# Mutating a nanobody against a Mut7-C RNase domain protein

The surface this nanobody comes to cover is a mixed one, assembled from helices, a stretch of β-strand and the adjoining loops, with aromatic and basic side chains scattered across it. It belongs to a Mut7-C RNase domain-containing protein from the bacterial candidate phyla.

The target sequence: MPNRKRSPAFVADAMLGKLTRWLRLLGAKVFFSESKNDDDAIKQAVKEKAVLLTRNEALAQKAGDYAKTVLFKTNDSFEQLRIVMRKFGLKANGAQSFALCPKCGGKIKRIVKAKVESRVFPRVFEQQRLFWACGKCKQIYWKGSHFKKITKKLEAIKRNASNRKTK

The starting nanobody: QVQLQESGGGLVQAGGSLRLSCTYSGQTRNINELGWFRQAPGKERETVATIFVDKGKAQYADAVKGRFTISRDNAKDTVYLEMNSLKPEDTAVYYCASGSRGVLELGTLNWGQGTQVTVSS

Backbone model:
Amino acid sequence: MPNRKRSPAFVADAMLGKLTRWLRLLGAKVFFSESKNDDDAIKQAVKEKAVLLTRNEALAQKAGDYAKTVLFKTNDSFEQLRIVMRKFGLKANGAQSFALCPKCGGKIKRIVKAKVESRVFPRVFEQQRLFWACGKCKQIYWKGSHFKKITKKLEAIKRNASNRKTK
Amino acid sequence: QVQLQESGGGLVQAGGSLRLSCTYSGQTRNINELGWFRQAPGKERETVATIFVDKGKAQYADAVKGRFTISRDNAKDTVYLEMNSLKPEDTAVYYCASGSRGVLELGTLNWGQGTQVTVSS
Repeated sequence: MPNRKRSPAFVADAMLGKLTRWLRLLGAKVFFSESKNDDDAIKQAVKEKAVLLTRNEALAQKAGDYAKTVLFKTNDSFEQLRIVMRKFGLKANGAQSFALCPKCGGKIKRIVKAKVESRVFPRVFEQQRLFWACGKCKQIYWKGSHFKKITKKLEAIKRNASNRKTK
Repeated sequence: QVQLQESGGGLVQAGGSLRLSCTYSGQTRNINELGWFRQAPGKERETVATIFVDKGKAQYADAVKGRFTISRDNAKDTVYLEMNSLKPEDTAVYYCASGSRGVLELGTLNWGQGTQVTVSS
């Protein structure tokens, strides 16, 4: 079977919670490290053959011989996302389809609307037609009123990443 | 994330009263709705009462109208369910829930662990 190269897995430290949720939404596997011990993040990156994401310069320097590492100089999670998407060719491949659970990284699938009636607020049930559920943590998701705006931003990043190689 | 912790459940005789409390913490600024749900043995989880954070408007399931009151204390980040005139059919695990749109502008629900209410006849 033909195999497309998929994005690598990532290890993200505790400072990168928003970035982690963005990456999971795009389908990237992210191990979120809550440990304050730098060695734990490096060990996990080596174990999982994952790219280490951090804002901590000392951690990045320590990890450099053991795991591929991206050091962010910005606190802006959207700019961090841009950097990762460009470096690893991540696509905003229909963020509307929810590849992975932003909360836990588990697999998400559509759930029939009728099955969530008792598990969401009545107003949400009335207003929303489509729902998704995580098979691991059971979190139910739906697309909020600003989701289209975020999707448009993600499409812009995808287009820019695609254009970089022609230069 | 929003963390939710319920308390105040217990055993009560029919006709009695209980007050449930739910404290919420974490990324609470994006919460736009809070509520109580319940699940009786062998039944599906169902809505009991909800309250909008910004206007304080409450909504109730028909089965509890006039008997239950949902309220919120903004200073304590706590939502309450006052349960009066309790009936054996109110026996259930009661769950606190929050609705947010701060997870990448995705709507999400967060759940507490639940507190048992048992109403004896």

Numbering runs sequentially along each chain and follows no antibody scheme. Every structure and outcome here is computed, by predicting the complex and scoring its interface, and none is measured. Each trial mutates the best design so far, beginning with a nanobody that the prediction cannot place reliably on the target.

## Trial 1: Gly35His

Binder Gly35, in CDR1, has no contacts we can trust at this stage. Histidine is predicted to be harmful, and the glycine stays. The mutant's placement is just as uncertain, so there is no structural explanation to offer.

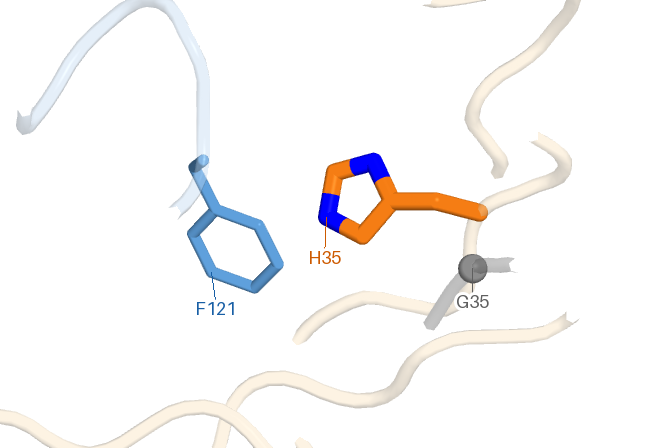
Gly35His near target Phe121, with the old side chain in gray, the new one in orange and target residues in blue. The close-ups each come from a single predicted structure, whose polar contacts are dashed; only those that persist from model to model count as bonds in the text.

## Trial 2: Glu105Asp

This mutation shortens an acidic CDR3 side chain, also without reliable contacts, by one methylene. The result is far superior by the score and becomes the best design so far.

The nanobody now docks convincingly. Asp105 lies against target Gly144 and His146, makes a main-chain hydrogen bond with Gly144, and uses its side chain to bond to the backbone of Ser145 and His146. A target helix begins here, and a short carboxylate is well suited to capping the free amides at a helix's start. Glutamate probably reaches too far.

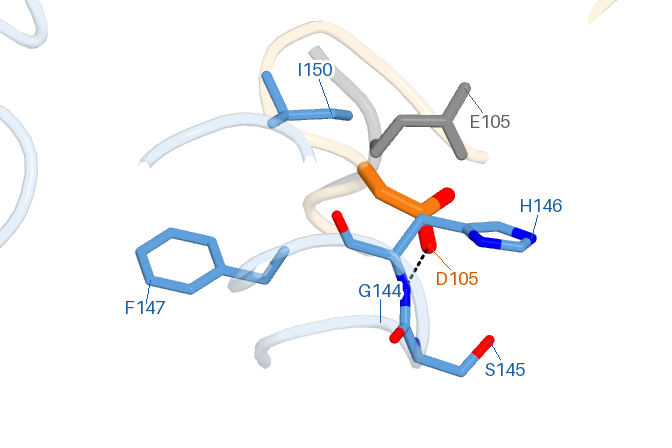
Glu105Asp with target Gly144, Ser145, His146, Phe147 and Ile150.

## Trial 3: Glu33Trp

In CDR1, Glu33 rests on target Phe121 and forms a salt bridge with Arg123. Tryptophan is predicted to be very harmful and is dropped. The complex loses its defined pose, plausibly because the charge pair is gone, the indole is too bulky, or both.

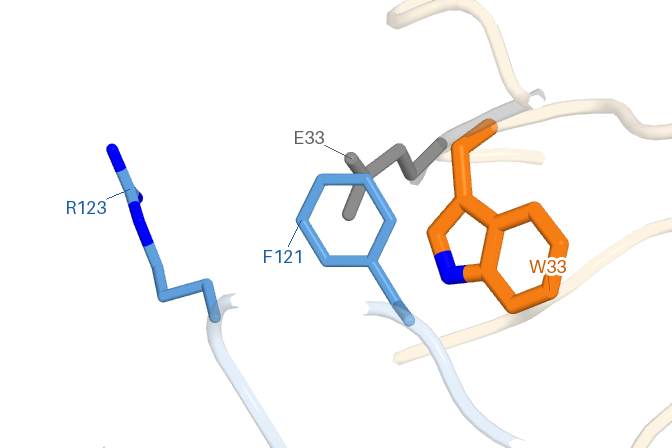
Glu33Trp with target Phe121 and Arg123.

## Trial 4: Gly99Glu and Leu109Val

Both positions are in CDR3. Gly99 only grazes target Phe121, while Leu109 contacts Val120, Phe121 and Trp142 and hydrogen-bonds to Gln139 through its backbone. Together the mutations are predicted to be helpful, and both are carried forward.

Val109 keeps the leucine's contacts. Glu99 lies against target Phe121, Val124 and Trp142 and pairs with Arg123. Elsewhere, binder Leu104 gains target Ala95, binder Phe37 loses Val120, and binder Arg101 comes close to the like-charged Arg123. Filling the space beside the glycine is an attractive explanation, but valine also favors an extended backbone, and neither mutation is tested alone.

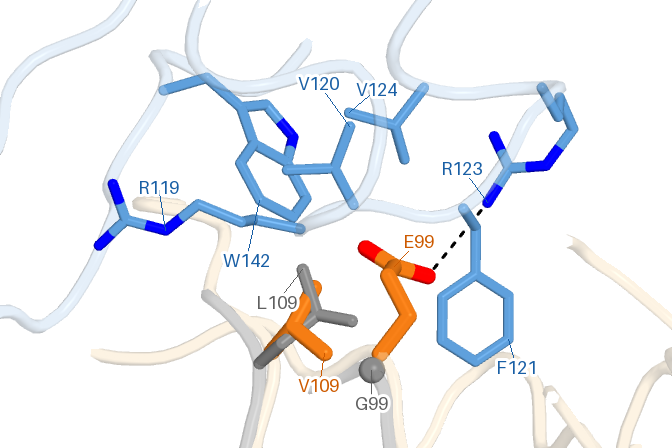
Gly99Glu and Leu109Val with target Val120, Phe121, Arg123, Val124 and Trp142.

## Trial 5: Phe52Met and Leu106Arg

Phe52 in CDR2 leans on target Arg123, and Leu106 in CDR3 sits among target Leu25, Phe98, Tyr141, Lys143 and Phe147. This pair is inferior by the score and is not kept.

Met52 hardly reaches Arg123, Arg106 loses Tyr141 and Lys143, and binder Val103 comes away from target Lys18 and Arg21. I suspect the charge placed in a largely hydrophobic pocket, although the two effects cannot be separated.

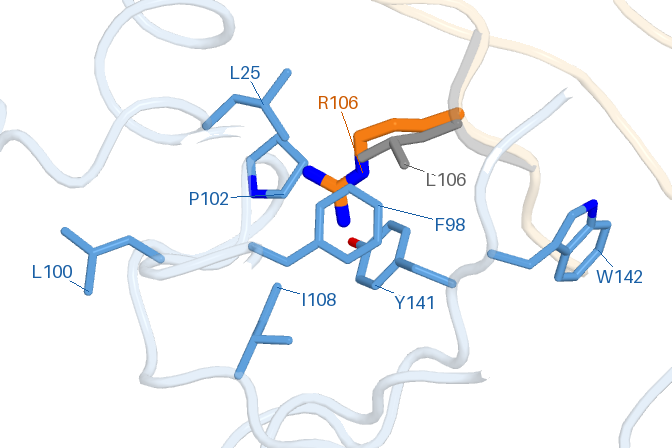
Leu106Arg with target residues including Leu25, Phe98 and Tyr141.

## Trial 6: Thr108Ser

Thr108 runs alongside the target strand, hydrogen-bonding to Gln139 and the Ile140 backbone and touching Tyr141. Serine is predicted to be harmless but offers no gain, so threonine remains. Ser108 still touches Gln139 and Tyr141 without either hydrogen bond, suggesting that those bonds contribute little.

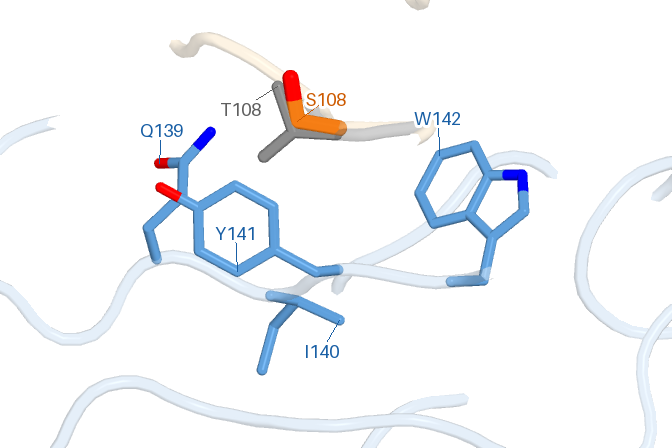
Thr108Ser with target Gln139, Ile140, Tyr141 and Trp142.

## Trial 7: Leu34Ile and Ser98Met

Leu34 in CDR1 and Ser98 in CDR3 each just brush target Phe121. The score is essentially unmoved by the pair, and neither is adopted. The new residues are equally marginal to Phe121, probably because these side chains do not face the target.

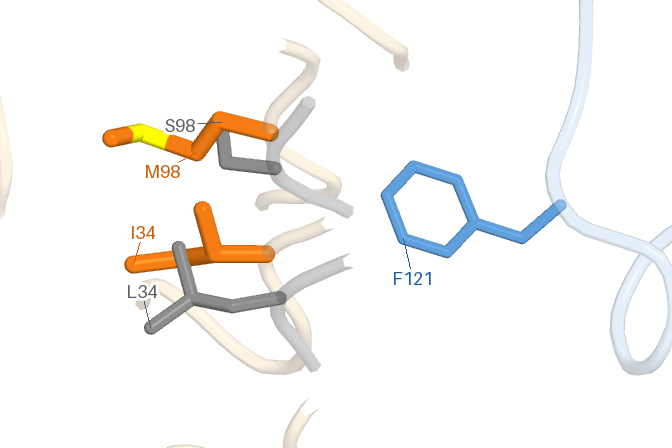
Leu34Ile and Ser98Met near target Phe121.

## Trial 8: Asn32Gln

Asn32 in CDR1 is at the edge of contact with target Arg123. Lengthening it is predicted to be harmless, and the design stays as it is. Gln32 gains no real contact either, as one might expect of a peripheral position.

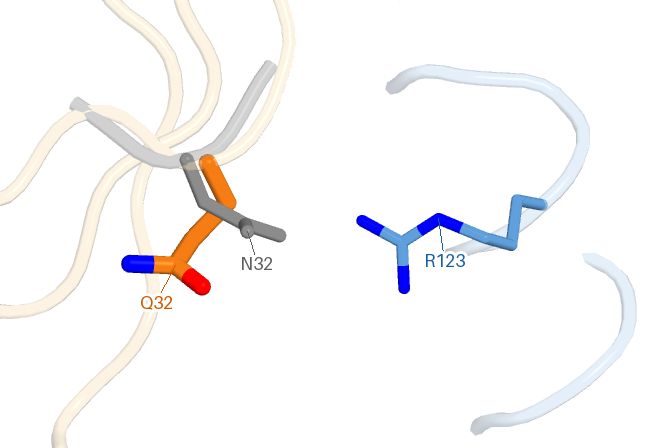
Asn32Gln near target Arg123.

## Trial 9: Ser98Phe and Arg101Tyr

Binder Ser98 makes only its glancing contact with target Phe121, and Arg101, also in CDR3, sits near the positive charge of target Arg123. The double mutant is level with the best design so far and is set aside.

The new phenylalanine remains at the fringe of Phe121. Tyr101 removes the like-charge pairing, lies against target Trp142 and Gly144, and hydrogen-bonds to Trp142, while binder Leu104 loses Ala95. These contacts look favorable and do not explain the lack of gain.

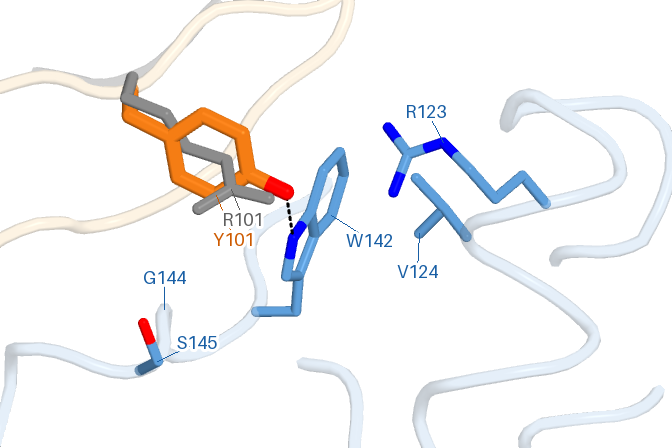
Arg101Tyr with target Arg123, Val124, Trp142, Gly144 and Ser145.

## Trial 10: Asn110Glu

At the end of CDR3, Asn110 hydrogen-bonds to target Gln139. Glutamate is predicted to make no real difference and is not retained. It trades that bond for a salt bridge with target Lys103, apparently an even exchange of polar contacts.

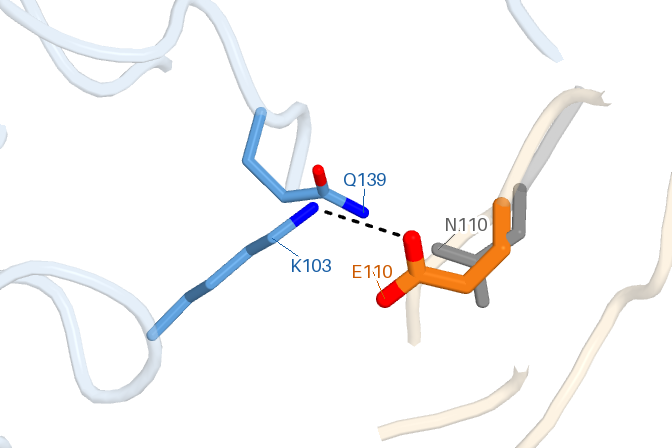
Asn110Glu with target Lys103 and Gln139.

## Trial 11: Leu104Val

Binder Leu104 occupies a hydrophobic patch formed by target Trp22, Leu25, Ala95, Phe147 and Ile150. With valine the design scores about the same, so leucine stays. Val104 holds all of these except Ala95, and its neighbor Val103 loses target Leu25. Covering the center of the patch seems to be enough.

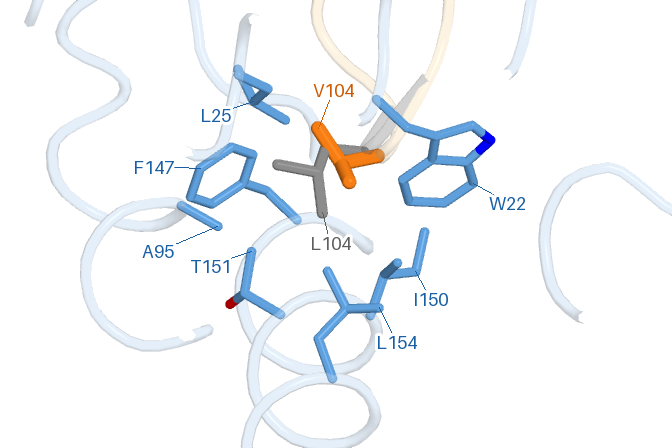
Leu104Val with target residues including Trp22, Leu25, Ala95, Phe147 and Ile150.

## Trial 12: Glu99Lys

Here the charge is reversed on Glu99, which contacts target Phe121, Val124 and Trp142 and pairs with Arg123. The reversal is predicted to be harmless, though it does not displace the glutamate.

Lys99 keeps the three packing contacts. Target Arg123 loses its salt bridges to binder positions 99 and 33 and its contact with Phe52, but also escapes Arg101, and binder Trp111 gains a hydrogen bond to the target's Arg119 backbone. I infer that the length of side chain 99 matters more than its charge. It also suggests that bulk was the greater problem with Glu33Trp.

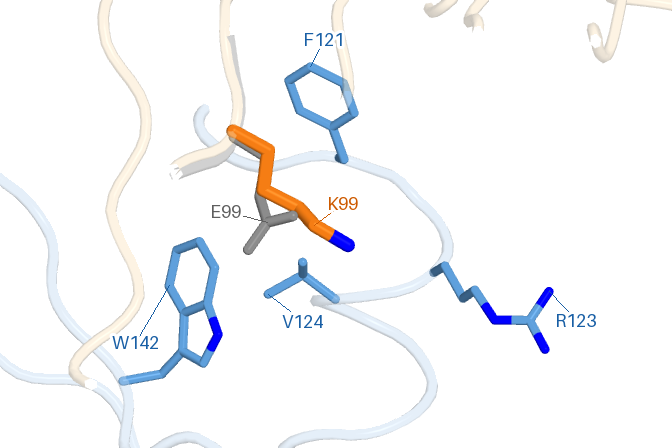
Glu99Lys with target Phe121, Arg123, Val124 and Trp142.

## Trial 13: Gly107Arg and Val109Pro

Both binder residues bond to the target strand through their main chain, Gly107 with Trp142 and Val109 with Gln139. Val109 also contacts Val120, Phe121 and Trp142. The combination is far inferior by the score and is discarded.

No reliable pose survives. Proline is the natural suspect, since it lacks an amide hydrogen and constrains a backbone that pairs with the strand, but the arginine may share the blame.

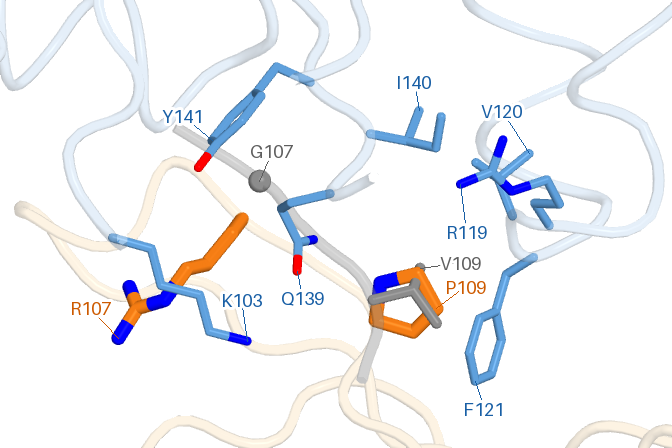
Gly107Arg and Val109Pro with target residues including Val120, Phe121, Gln139, Ile140 and Tyr141.

## Trial 14: Leu34Gly and Phe52Arg

Binder Leu34 scarcely meets target Phe121, whereas Phe52 rests on Arg123. Changing both is predicted to be harmless, with no advantage to carry forward. Gly34 stays marginal, and Arg52 lies against Arg123 despite their shared charge. Arginines can stack, which may let this one stand in for the aromatic ring.

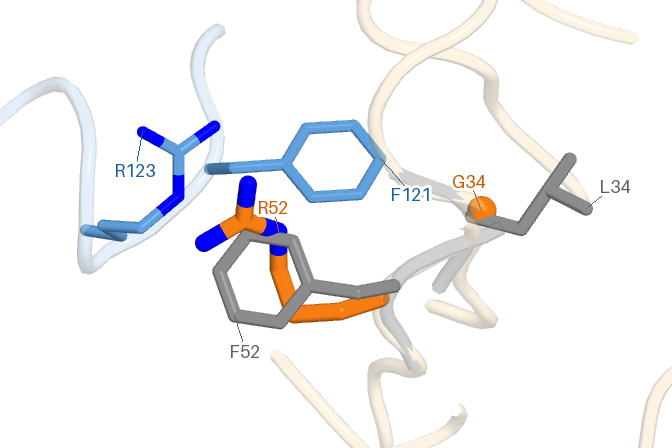
Leu34Gly and Phe52Arg with target Phe121 and Arg123.

## Trial 15: Thr108Pro

We return to binder Thr108, with its hydrogen bonds to target Gln139 and Ile140 and its contact with Tyr141. Proline here is predicted to be strongly harmful, and threonine is kept.

Pro108 touches Gln139, Tyr141 and Trp142 but makes neither bond, and binder Val103 shifts from target Lys18 and Arg21 toward Ile150. Serine lost the same bonds without penalty, so the likelier cause is a distorted CDR3 backbone.

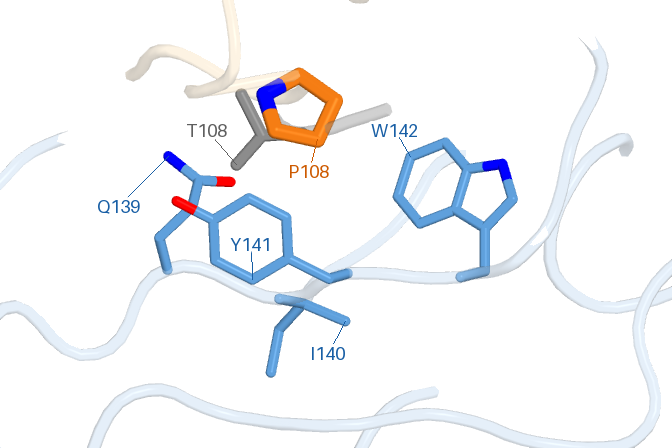
Thr108Pro with target Gln139, Ile140, Tyr141 and Trp142.

## Trial 16: Thr108Leu

The same threonine, bonded to target Gln139 and Ile140 and lying on Tyr141, now becomes a larger, nonpolar residue. By the score this is a tie, and the design is unchanged.

Leu108 touches Gln139 and Tyr141 without hydrogen bonds. Binder Asn110 also loses its bond to Gln139, while Gln1 and Leu104 lose target Lys103 and Ala95, respectively. Position 108 appears to accept varied side chains as long as the backbone is left free.

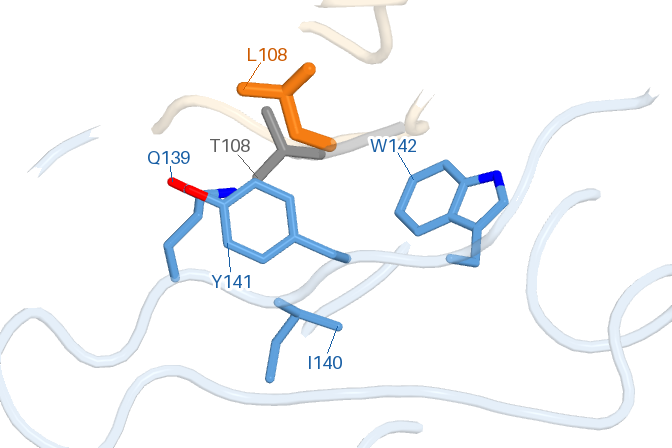
Thr108Leu with target Gln139, Ile140, Tyr141 and Trp142.

## Trial 17: Gln27Asp

Gln27 in CDR1 makes only slight contact with target Arg21. Aspartate is predicted to be neutral in effect and is not taken up. It does form a salt bridge with Arg21, but at the rim of the interface water probably competes well for both charges.

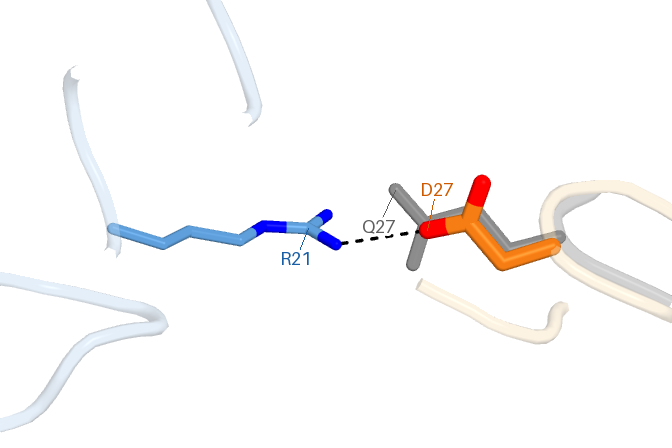
Gln27Asp with target Arg21.

## Trial 18: Gly107Tyr

Binder Gly107 holds target Trp142 through a hydrogen bond between their backbones. The tyrosine variant is superior by the score and becomes the best design so far.

Tyr107 preserves that bond and adds packing against Trp142 and Gly144, while binder Arg101 leaves target Arg123 and Val103 loses target Leu25. The ring probably helps by covering surface directly beside a backbone anchor. Tyr101 reached the same two residues without a gain, so the position the ring comes from may matter.

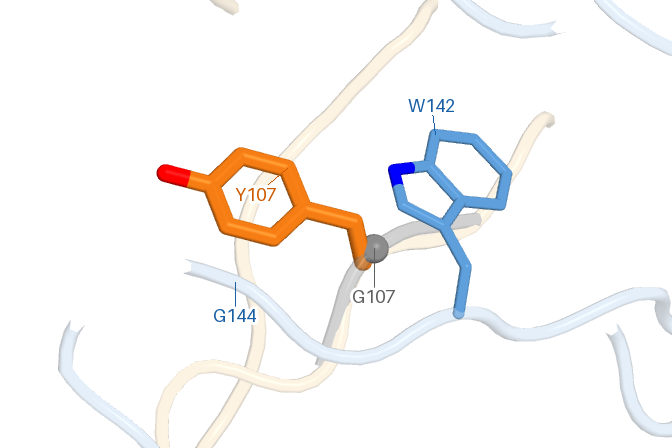
Gly107Tyr with target Trp142 and Gly144.

## The resulting design

The best design overall carries Gly99Glu, Glu105Asp, Gly107Tyr and Leu109Val, all in CDR3. It is far superior to the start by the score, and its interface is predicted with confidence.

Its sequence: QVQLQESGGGLVQAGGSLRLSCTYSGQTRNINELGWFRQAPGKERETVATIFVDKGKAQYADAVKGRFTISRDNAKDTVYLEMNSLKPEDTAVYYCASESRGVLDLYTVNWGQGTQVTVSS

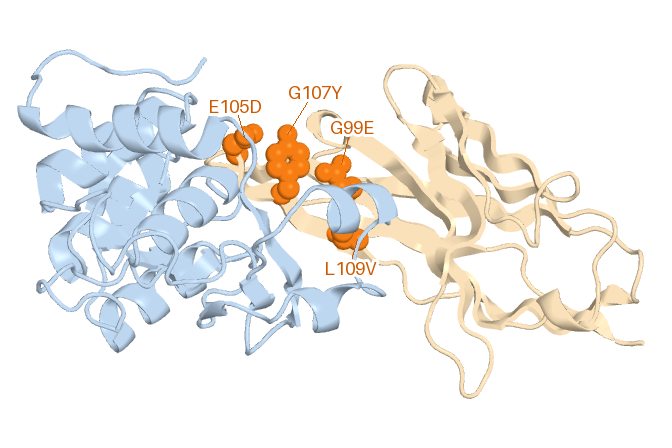
The whole final complex, with the target in pale blue, the binder in pale orange and the side chains that differ from the start as orange spheres.

## What this target wants from a binder

The predictions favor a CDR3 that runs along the target strand from Gln139 to Lys143 and into the following turn. The clearest preference is for aspartate at binder position 105, bonded to the backbone of target Ser145 and His146. Tyrosine is favored at 107, over target Trp142 and Gly144.

Hydrophobic binder residues fill the neighboring surfaces: leucine or valine at 104 against target Trp22 and Phe147, leucine at 106 by Leu25 and Tyr141, and valine at 109 against Val120, Phe121 and Trp142. Binder position 99 appears to suit a long side chain of either charge, packed against target Phe121, Val124 and Trp142.

The models argue against tryptophan in place of binder Glu33 and against proline at 108. Proline at 109 and arginine at 106 are also suspect, though each is seen only alongside another mutation. New salt bridges at the rim and the substitutions tried at binder positions 32, 34 and 98 bring no predicted gain.